# Mutating a nanobody against a bacterial tetratricopeptide repeat protein

The target is a bacterial tetratricopeptide repeat protein, possibly just one domain of it: MKKILILILTLASVQGFTEEFNASTEYSRLETLYNHEIELGHYDRAIKILLDLDEMFPGETEILFKLVDAYVKKGKAVPCWIMLSPWSAATESDILNRKKAEKLLENKDLKNHCN

The binder is a nanobody (VHH) that starts as: QVQLVESGGGLVQAGDSLRLSCAASGRTFGVLTTAWFRQAPGKEREFVAAIDLNDGGTYYADSVRGRFTISKDNAKNTVNLRMNSLKSEDTAIYYCAAARLDITEFPDDQSLYSYWGQGTQVTVSS

The predicted pose of the binder on its target:
């Protein structure tokens, strides 16, 4: 009797790999839609897309920065919860994104709607 | 993670008044707009009224302007719809909806609302 040794290379569980791929694909789809709505000046729709992205990727500093930028383009006060959210600080890019958001708000009224 | 529960629906006669309430619970921190939509049998869901929870600005569909009033009760964390001079064409399921942004244009765009209640039936007879 000969046993066949099967070498199985696993990078991730099938479920874990599928979830990461679906999230990356959905991120790209929503980012494309966001760019389109911004180009058209549909700021409420653009903000809604960013809120969906923020829910999927909490603390992602590019999303949080884009929220600040979209509110500024809309001409409305930035809701305080955005700057009060826990921003990722893992990379130099994360720190830069936070500083860019703070720069955008330098001469703006920040209305406190946080309870 | 926001739960919306409507109450106050029922059967009334034409000309009557009715008050609907929408109670919000869960992570309500980021809810900035609340609206009422309605759906009559065989029709598409339509906008009724919205309130901006930041500045108190209100929006109404033309069909209800002057008859319906949307308001916020901060103490109860509810949004209310007072419906006066009810007509048979007001018969519908009324849905509460909430958005995580302050809507300044197109409050009737359903895609802007992230959270929806299960609805409450309003029936106006005669």
């Amino acid at each position: 009797m000969k046993k066949i040794l099967i070498l199985i290379l696993t990078l991730a569980s099938v479920q874990g790999f599928t979830e990461e791929f679906n999230a990356s694909t959905e991120y790209s789809r929503l980012e494309t839609l966001y760019n389109h709505e911004i180009e058209l000046g549909h700021y409420d729709r653009a903000i809604k897309i960013l809120l969906d992205l923020d829910e999927m990727f909490p603390g992602e500093t590019e999303i949080l920065f884009k929220l600040v930028d979209a509110y500024v383009k809309k001409g409305k006060a930035v809701p305080c919860w955005i700057m009060l959210s826990p921003w990722s600080a893992a990379t130099e890019s994360d720190i830069l994104n936070r500083k860019k958001a703070e720069k955008l708000l330098e001469n703006k009224d920040l209305k406190n709607h946080c309870n | 993670q926001v739960q919306l529960v409507e109450s106050g629906g029922g059967l009334v006669q034409a000309g009557d008044s009715l008050r609907l309430s929408c109670a919000a619970s869960g992570r309500t921190f980021g809810v900035l707009t609340t609206a009422w939509f309605r759906q009559a049998p065989g029709k598409e869901r339509e906008f009724v009224a919205a309130i901006d929870l930041n500045d108190g600005g209100t929006y109404y569909a033309d069909s209800v302007r002057g008859r319906f009033t949307i308001s916020k009760d901060n103490a109860k964390n509810t949004v209310n719809l007072r419906m006066n001079s009810l007509k048979s064409e007001d018969t519908a399921i009324y849905y509460c909806a909430a958005a995580r942004l302050d809507i300044t244009e197109f409050p009737d765009d359903q895609s802007l609302y992230s959270y929806w209640g299960q609805g409450t039936q309003v029936t106006v007879s005669s």

Residues are numbered sequentially along each chain, without an antibody numbering scheme. All structures and outcomes come from computational prediction and may not match real binding.

The target site includes helical residues Asp44, Arg45, Ile47, Lys48, Leu51, Tyr71, Lys74 and Trp81, and loop residues Gly41, His42, Lys76 and Pro79. The nanobody meets it mainly through CDR3, its third binding loop, while CDR1 residues Phe29 and Leu32 rest on target Trp81 and Pro79. Each variant is made from the baseline, the best design so far, and compared with it. Mutations are always in the binder.

## Variant 1

Mutating tyrosine 113 to histidine has a strongly negative predicted effect. This CDR3 tyrosine only grazes target Lys48, yet with histidine the binder cannot be placed reliably. So faint a contact does not explain the result; the tyrosine may support the loop's shape.

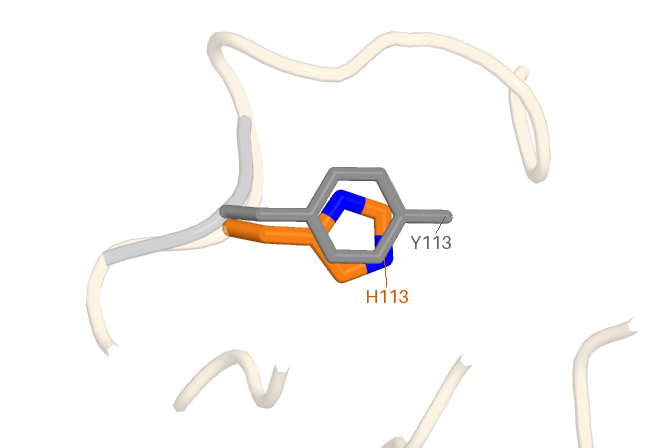
Tyrosine 113 to histidine, with no target residue near enough to draw; close-ups show old side chains in gray, new ones in orange and target residues in blue. Dashes in these pictures mark polar contacts in a single prediction; the text counts only contacts that most of the models share.

## Variant 2

Isoleucine 103 to leucine, together with tyrosine 113 to lysine, is heavily disfavored by the calculation. The original CDR3 residues just brush target Asp44 and Lys48, respectively, and the variant has no dependable placement. Either mutation could be responsible, although replacing Tyr113 is already costly in variant 1.

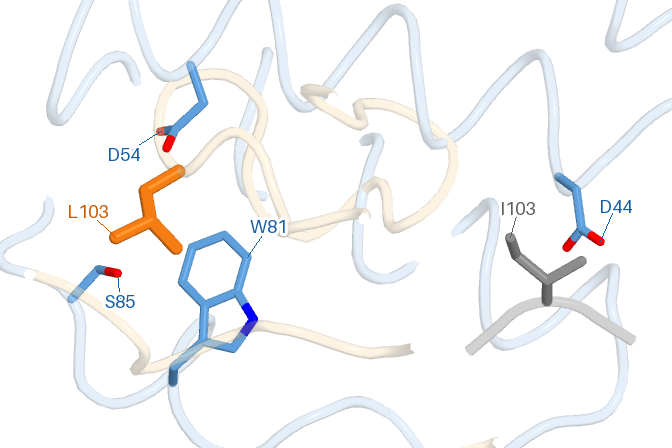
Isoleucine 103 to leucine, with the variant laid onto the earlier pose, and target Asp44, Asp54, Trp81 and Ser85.

## Variant 3

For glutamate 105 to glutamine, the predicted effect is positive. The CDR3 glutamate offers only a backbone hydrogen bond to target Asp44. Glutamine keeps it, adds hydrogen bonds to the backbone of target Gly41, Tyr43 and Asp44, and lies against His42 and Asp44. Its amide can donate hydrogen bonds and brings no negative charge near Asp44, which probably explains the gain. This becomes the baseline.

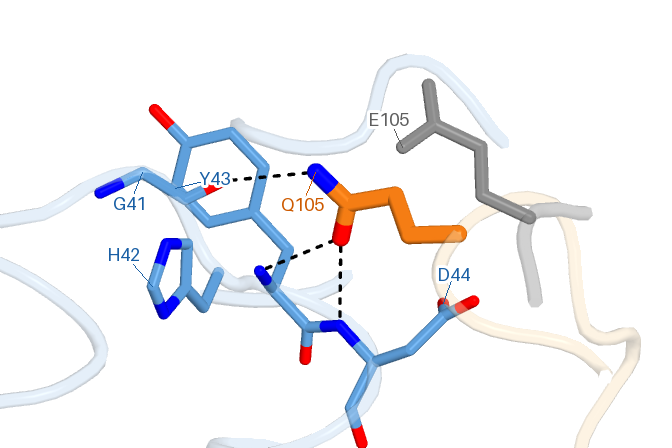
Glutamate 105 to glutamine, with target Gly41, His42, Tyr43 and Asp44.

## Variant 4

The calculation favors asparagine 54 to threonine combined with threonine 104 to aspartate. Position 54, in CDR2, makes no lasting contact either way. In CDR3, Asp104 retains threonine's backbone hydrogen bond to target Asp44 and its packing against Lys74, while adding salt bridges to Lys74 and Lys76. Charge pairing is the likely benefit, though neither mutation is tested alone. Both join the baseline.

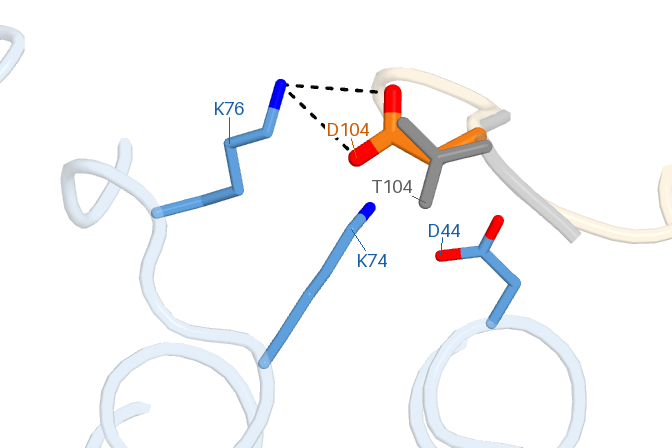
Threonine 104 to aspartate, with target Asp44, Lys74 and Lys76.

## Variant 5

Aspartate 104 to glutamate with leucine 112 to asparagine is strongly disfavored. The longer Glu104 keeps the salt bridge to target Lys76 but loses the one to Lys74. In CDR3, Leu112 lies against target Asp44, Arg45 and Lys48, which the polar asparagine hardly reaches. Either loss may matter, and a new salt bridge from binder Asp102 to Lys76 does not compensate.

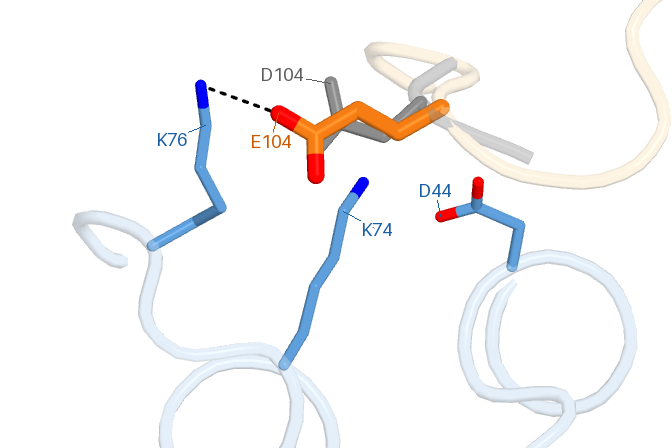
Aspartate 104 to glutamate, with target Asp44, Lys74 and Lys76.

## Variant 6

When aspartate 104 to glutamate accompanies aspartate 109 to tyrosine, the predicted effect is very negative. Glu104 holds only its salt bridge to target Lys76, and Tyr109 gives up CDR3's salt bridge to Arg45. The binder shifts: its Arg100 gains contacts, while Leu101, Asp102 and Gln105 lose some. The damage cannot be assigned to one mutation.

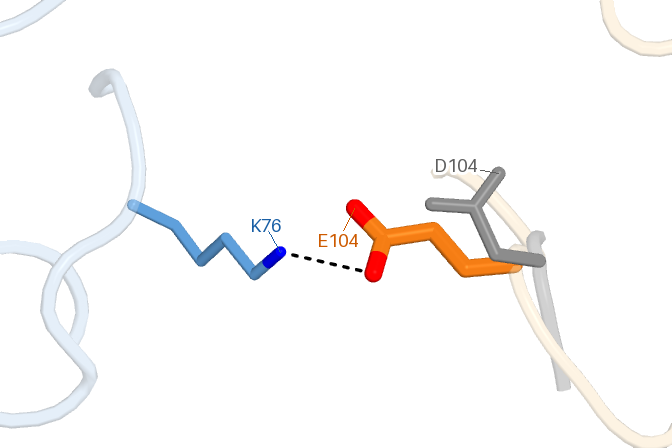
Aspartate 104 to glutamate, with the old binder laid onto the new pose, and target Lys76.

## Variant 7

Isoleucine 103 to tyrosine is sharply disfavored. Isoleucine makes only glancing contact with target Asp44, but tyrosine leaves the binder's placement uncertain. The contacts offer little explanation; the loop may need a compact, branched side chain here.

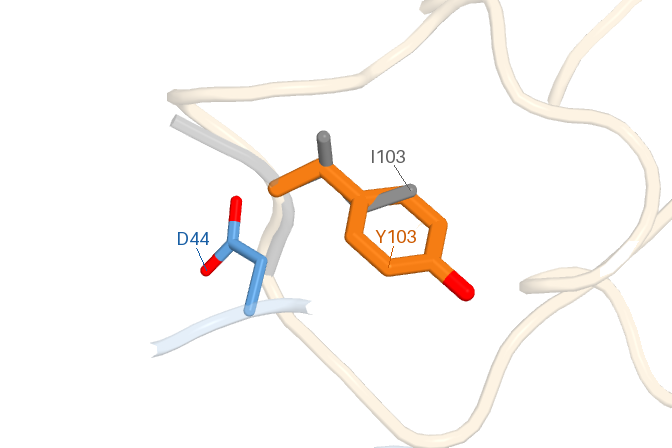
Isoleucine 103 to tyrosine, with target Asp44.

## Variant 8

A large negative effect is predicted for leucine 101 to serine plus serine 111 to leucine, both in CDR3. Leu101 nestles against target Asp44, Ile47 and Leu51, whereas small, polar serine merely skims Ile47, Leu51 and Tyr71. Position 111 keeps its backbone hydrogen bond to target Lys48. Lost hydrophobic packing at 101 is the likelier cause, though it is not isolated.

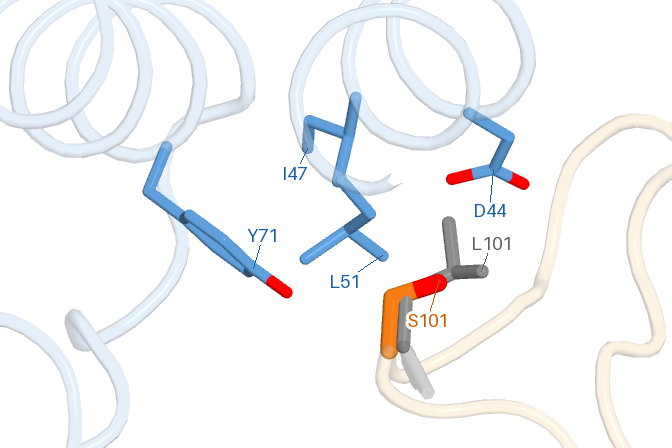
Leucine 101 to serine, with target Asp44, Ile47, Leu51 and Tyr71.

## Variant 9

The calculation disfavors aspartate 102 to glutamate paired with serine 114 to asparagine, both in CDR3. Glu102 preserves the backbone hydrogen bond to target Lys74 but loses the salt bridge to it. Asn114 sits closer against target Lys48 than serine does. The longer acid may fit poorly, but the two effects cannot be separated.

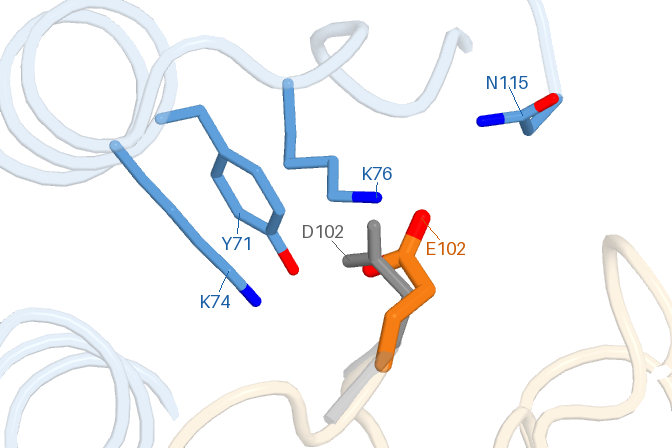
Aspartate 102 to glutamate, with target Tyr71, Lys74, Lys76 and Asn115.

## Variant 10

Glycine 56 to aspartate with aspartate 102 to valine has a positive predicted effect. Position 56, in CDR2, has no consistent contact before or after. Val102 also loses the salt bridge to target Lys74, but keeps the backbone hydrogen bond, adds another to Tyr71, and rests against Tyr71 and Lys76. Binder Ile103 now settles against target Asp44, and binder Asp104 moves near that like charge.

A snug nonpolar fit against a ring and a lysine's hydrocarbon stem may be worth more than the salt bridge, although Asp56 could contribute. Both mutations enter the baseline.

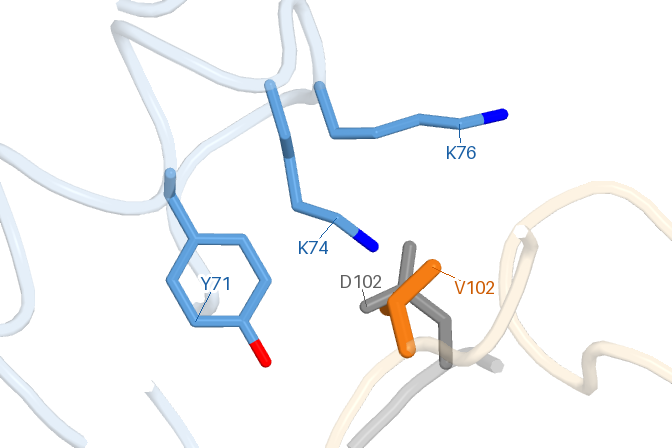
Aspartate 102 to valine, with target Tyr71, Lys74 and Lys76.

## Variant 11

Isoleucine 103 to tyrosine, now on the updated baseline, has a strongly negative predicted effect. Isoleucine's packing against target Asp44 gives way to an unreliable placement of the binder. Seeing this on two backgrounds suggests that the loop cannot accommodate the bulky ring.

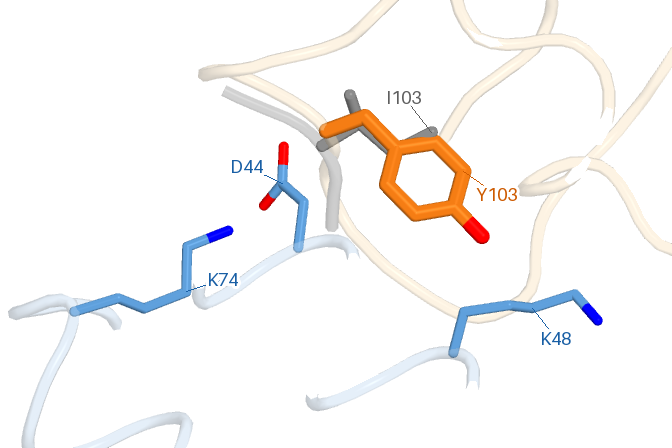
Isoleucine 103 to tyrosine, with target Asp44, Lys48 and Lys74.

## Variant 12

Together, aspartate 55 to serine and phenylalanine 106 to glutamine are heavily disfavored. In CDR2, serine loses Asp55's salt bridge to target Lys76. In CDR3, Phe106 covers target His42, Asp44 and Arg45 and makes a backbone hydrogen bond to Asp44; glutamine only brushes Asp44 and Arg45. Binder residues 102, 103 and 105 also lose packing, so the ring may brace the loop, though either mutation could be at fault.

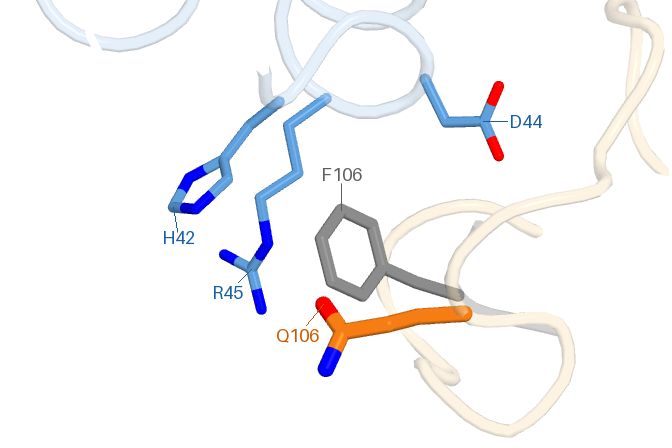
Phenylalanine 106 to glutamine, with target His42, Asp44 and Arg45.

## Variant 13

The predicted effect of glutamine 105 to arginine is markedly negative. Arginine still hydrogen bonds to the backbone of target Gly41 and keeps its own backbone bond to Asp44, but glutamine's other contacts disappear. Binder Ile103 and Phe106 also lift off Asp44. Fit apparently matters more here than a charge opposite to that of Asp44.

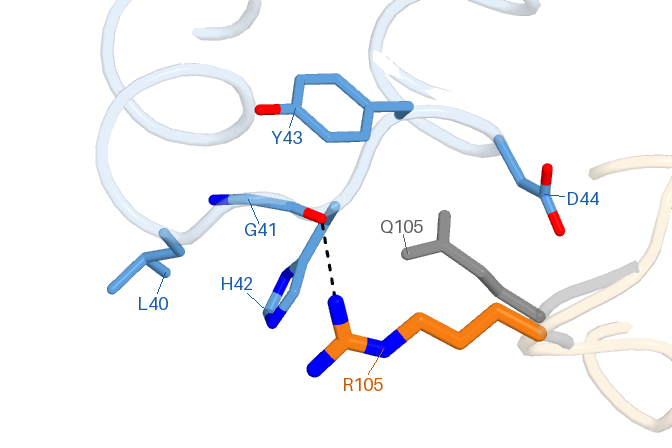
Glutamine 105 to arginine, with target Leu40, Gly41, His42, Tyr43 and Asp44.

## Variant 14

Threonine 54 to leucine alongside arginine 100 to valine is disfavored. Leu54 reaches target His113 and Asn115, where threonine has no stable contact. In CDR3, the shorter Val100 loses most of arginine's packing against target Leu51. That loss may outweigh the added contacts, or Leu54 may itself be unhelpful.

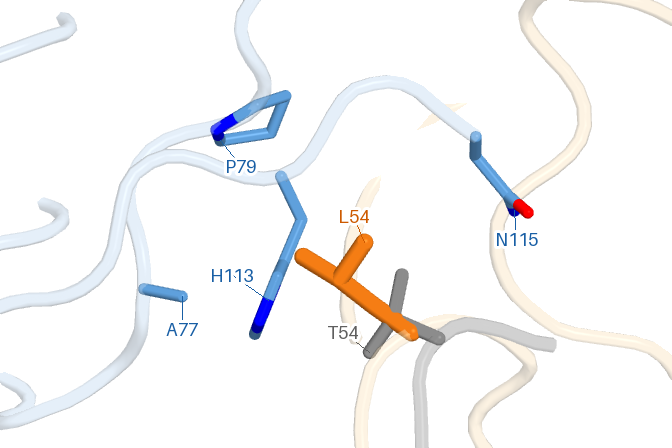
Threonine 54 to leucine, with target Ala77, Pro79, His113 and Asn115.

## Variant 15

With aspartate 55 to glutamine and aspartate 104 to asparagine, the predicted effect is negative. Gln55 hydrogen bonds to target Lys76 and Asn104 to Lys74, but the salt bridges of both aspartates are gone. Relieving the like-charge encounter with target Asp44 does not make up for it. The lysines seem to prefer charged partners, though each position's share is unknown.

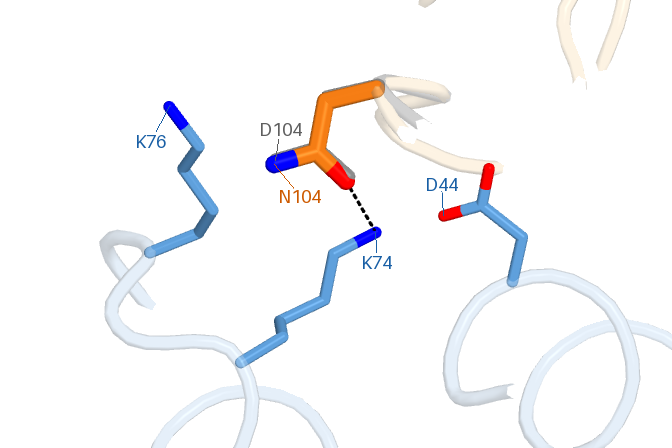
Aspartate 104 to asparagine, with target Asp44, Lys74 and Lys76.

## Variant 16

The calculation strongly disfavors aspartate 104 to glycine. Only the backbone hydrogen bond to target Asp44 survives, with no side chain to engage Lys74 and Lys76. Binder Ile103 and Phe106 also lose packing against Asp44. This single mutation shows that the side chain matters, probably both for its charge and for restraining the loop.

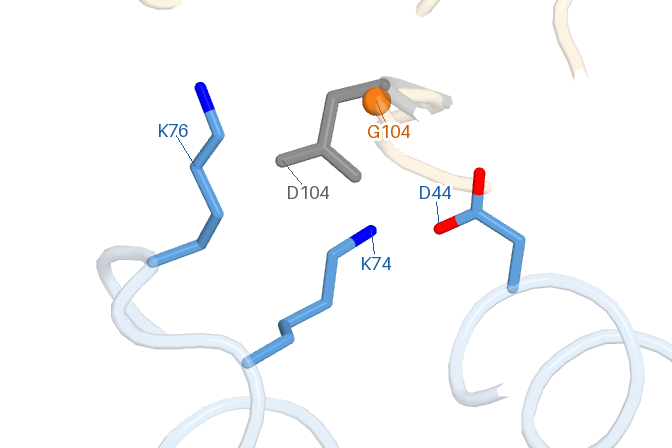
Aspartate 104 to glycine, with target Asp44, Lys74 and Lys76.

## Variant 17

Combining glutamine 105 to lysine with aspartate 109 to tyrosine gives a strongly negative predicted effect. Lys105 loses glutamine's hydrogen bonds and just grazes target Asp44. Tyr109 leans on target Arg45 in place of the salt bridge. Binder Asp55 and Val102 lose contacts too, while Arg100 gains some. The result echoes variant 13, but Tyr109 may share responsibility.

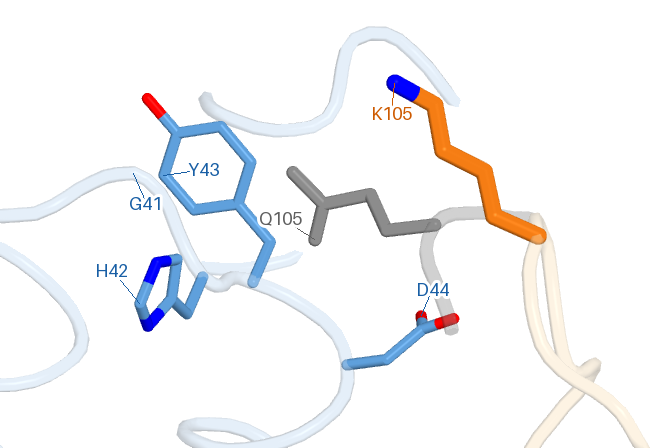
Glutamine 105 to lysine, with target Gly41, His42, Tyr43 and Asp44.

## Variant 18

Phenylalanine 29 to tyrosine leaves the prediction essentially unchanged. The CDR1 phenylalanine rests on target Trp81, whereas tyrosine only lightly meets Asn115. That particular ring contact therefore seems dispensable. The baseline keeps phenylalanine.

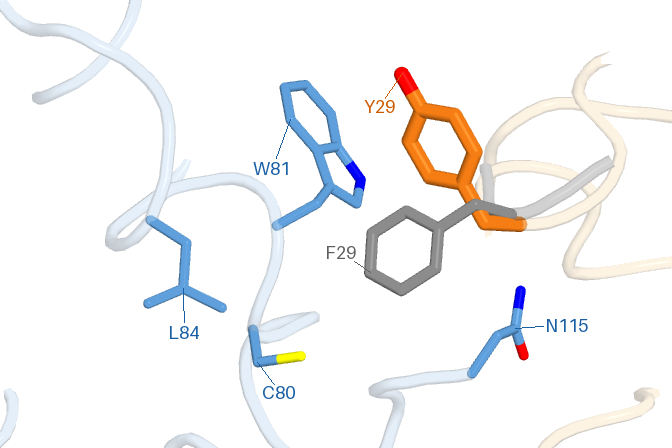
Phenylalanine 29 to tyrosine, with target Cys80, Trp81, Leu84 and Asn115.

## What the target wants

The best design is variant 10, which carries Thr54, Asp56, Val102, Asp104 and Gln105. The calculation favors it strongly over the start and models its interface with confidence.

Its sequence is: QVQLVESGGGLVQAGDSLRLSCAASGRTFGVLTTAWFRQAPGKEREFVAAIDLTDDGTYYADSVRGRFTISKDNAKNTVNLRMNSLKSEDTAIYYCAAARLVIDQFPDDQSLYSYWGQGTQVTVSS

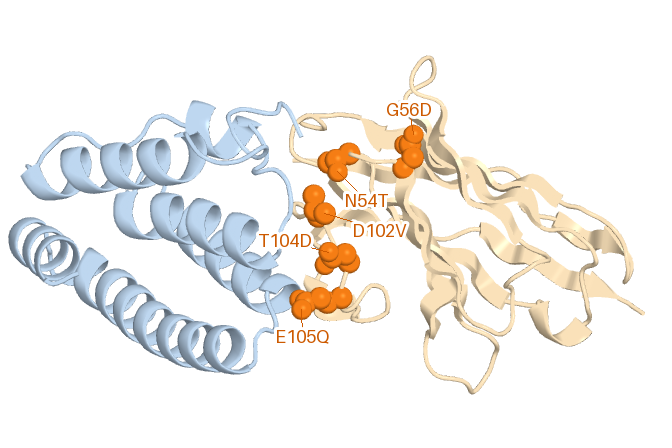
The final complex, with the target in pale blue, the binder in pale orange and side chains that differ from the start as orange spheres.

The predictions favor a CDR3 fitted closely around target Asp44. Binder position 105 wants glutamine, whose neutral amide can bond to the target backbone. Position 104 wants a short acid that reaches both Lys74 and Lys76, and position 102 suits a compact nonpolar residue against Tyr71 and Lys76.

Evidence from paired mutations also supports keeping binder Leu101 against target Ile47 and Leu51, Phe106 over His42 and Arg45, and Leu112 beside Arg45 and Lys48. It likewise suggests retaining Arg100 against Leu51, and Asp55 and Asp109 opposite Lys76 and Arg45. Binder position 29 accepts either ring tested, and no direct role emerges for Thr54 or Asp56.

The predictions discourage long basic residues at 105, glycine at 104 and tyrosine at 103, and probably glutamate at 102 or 104. They also warn against replacing binder Tyr113, which matters far more than its light contact suggests.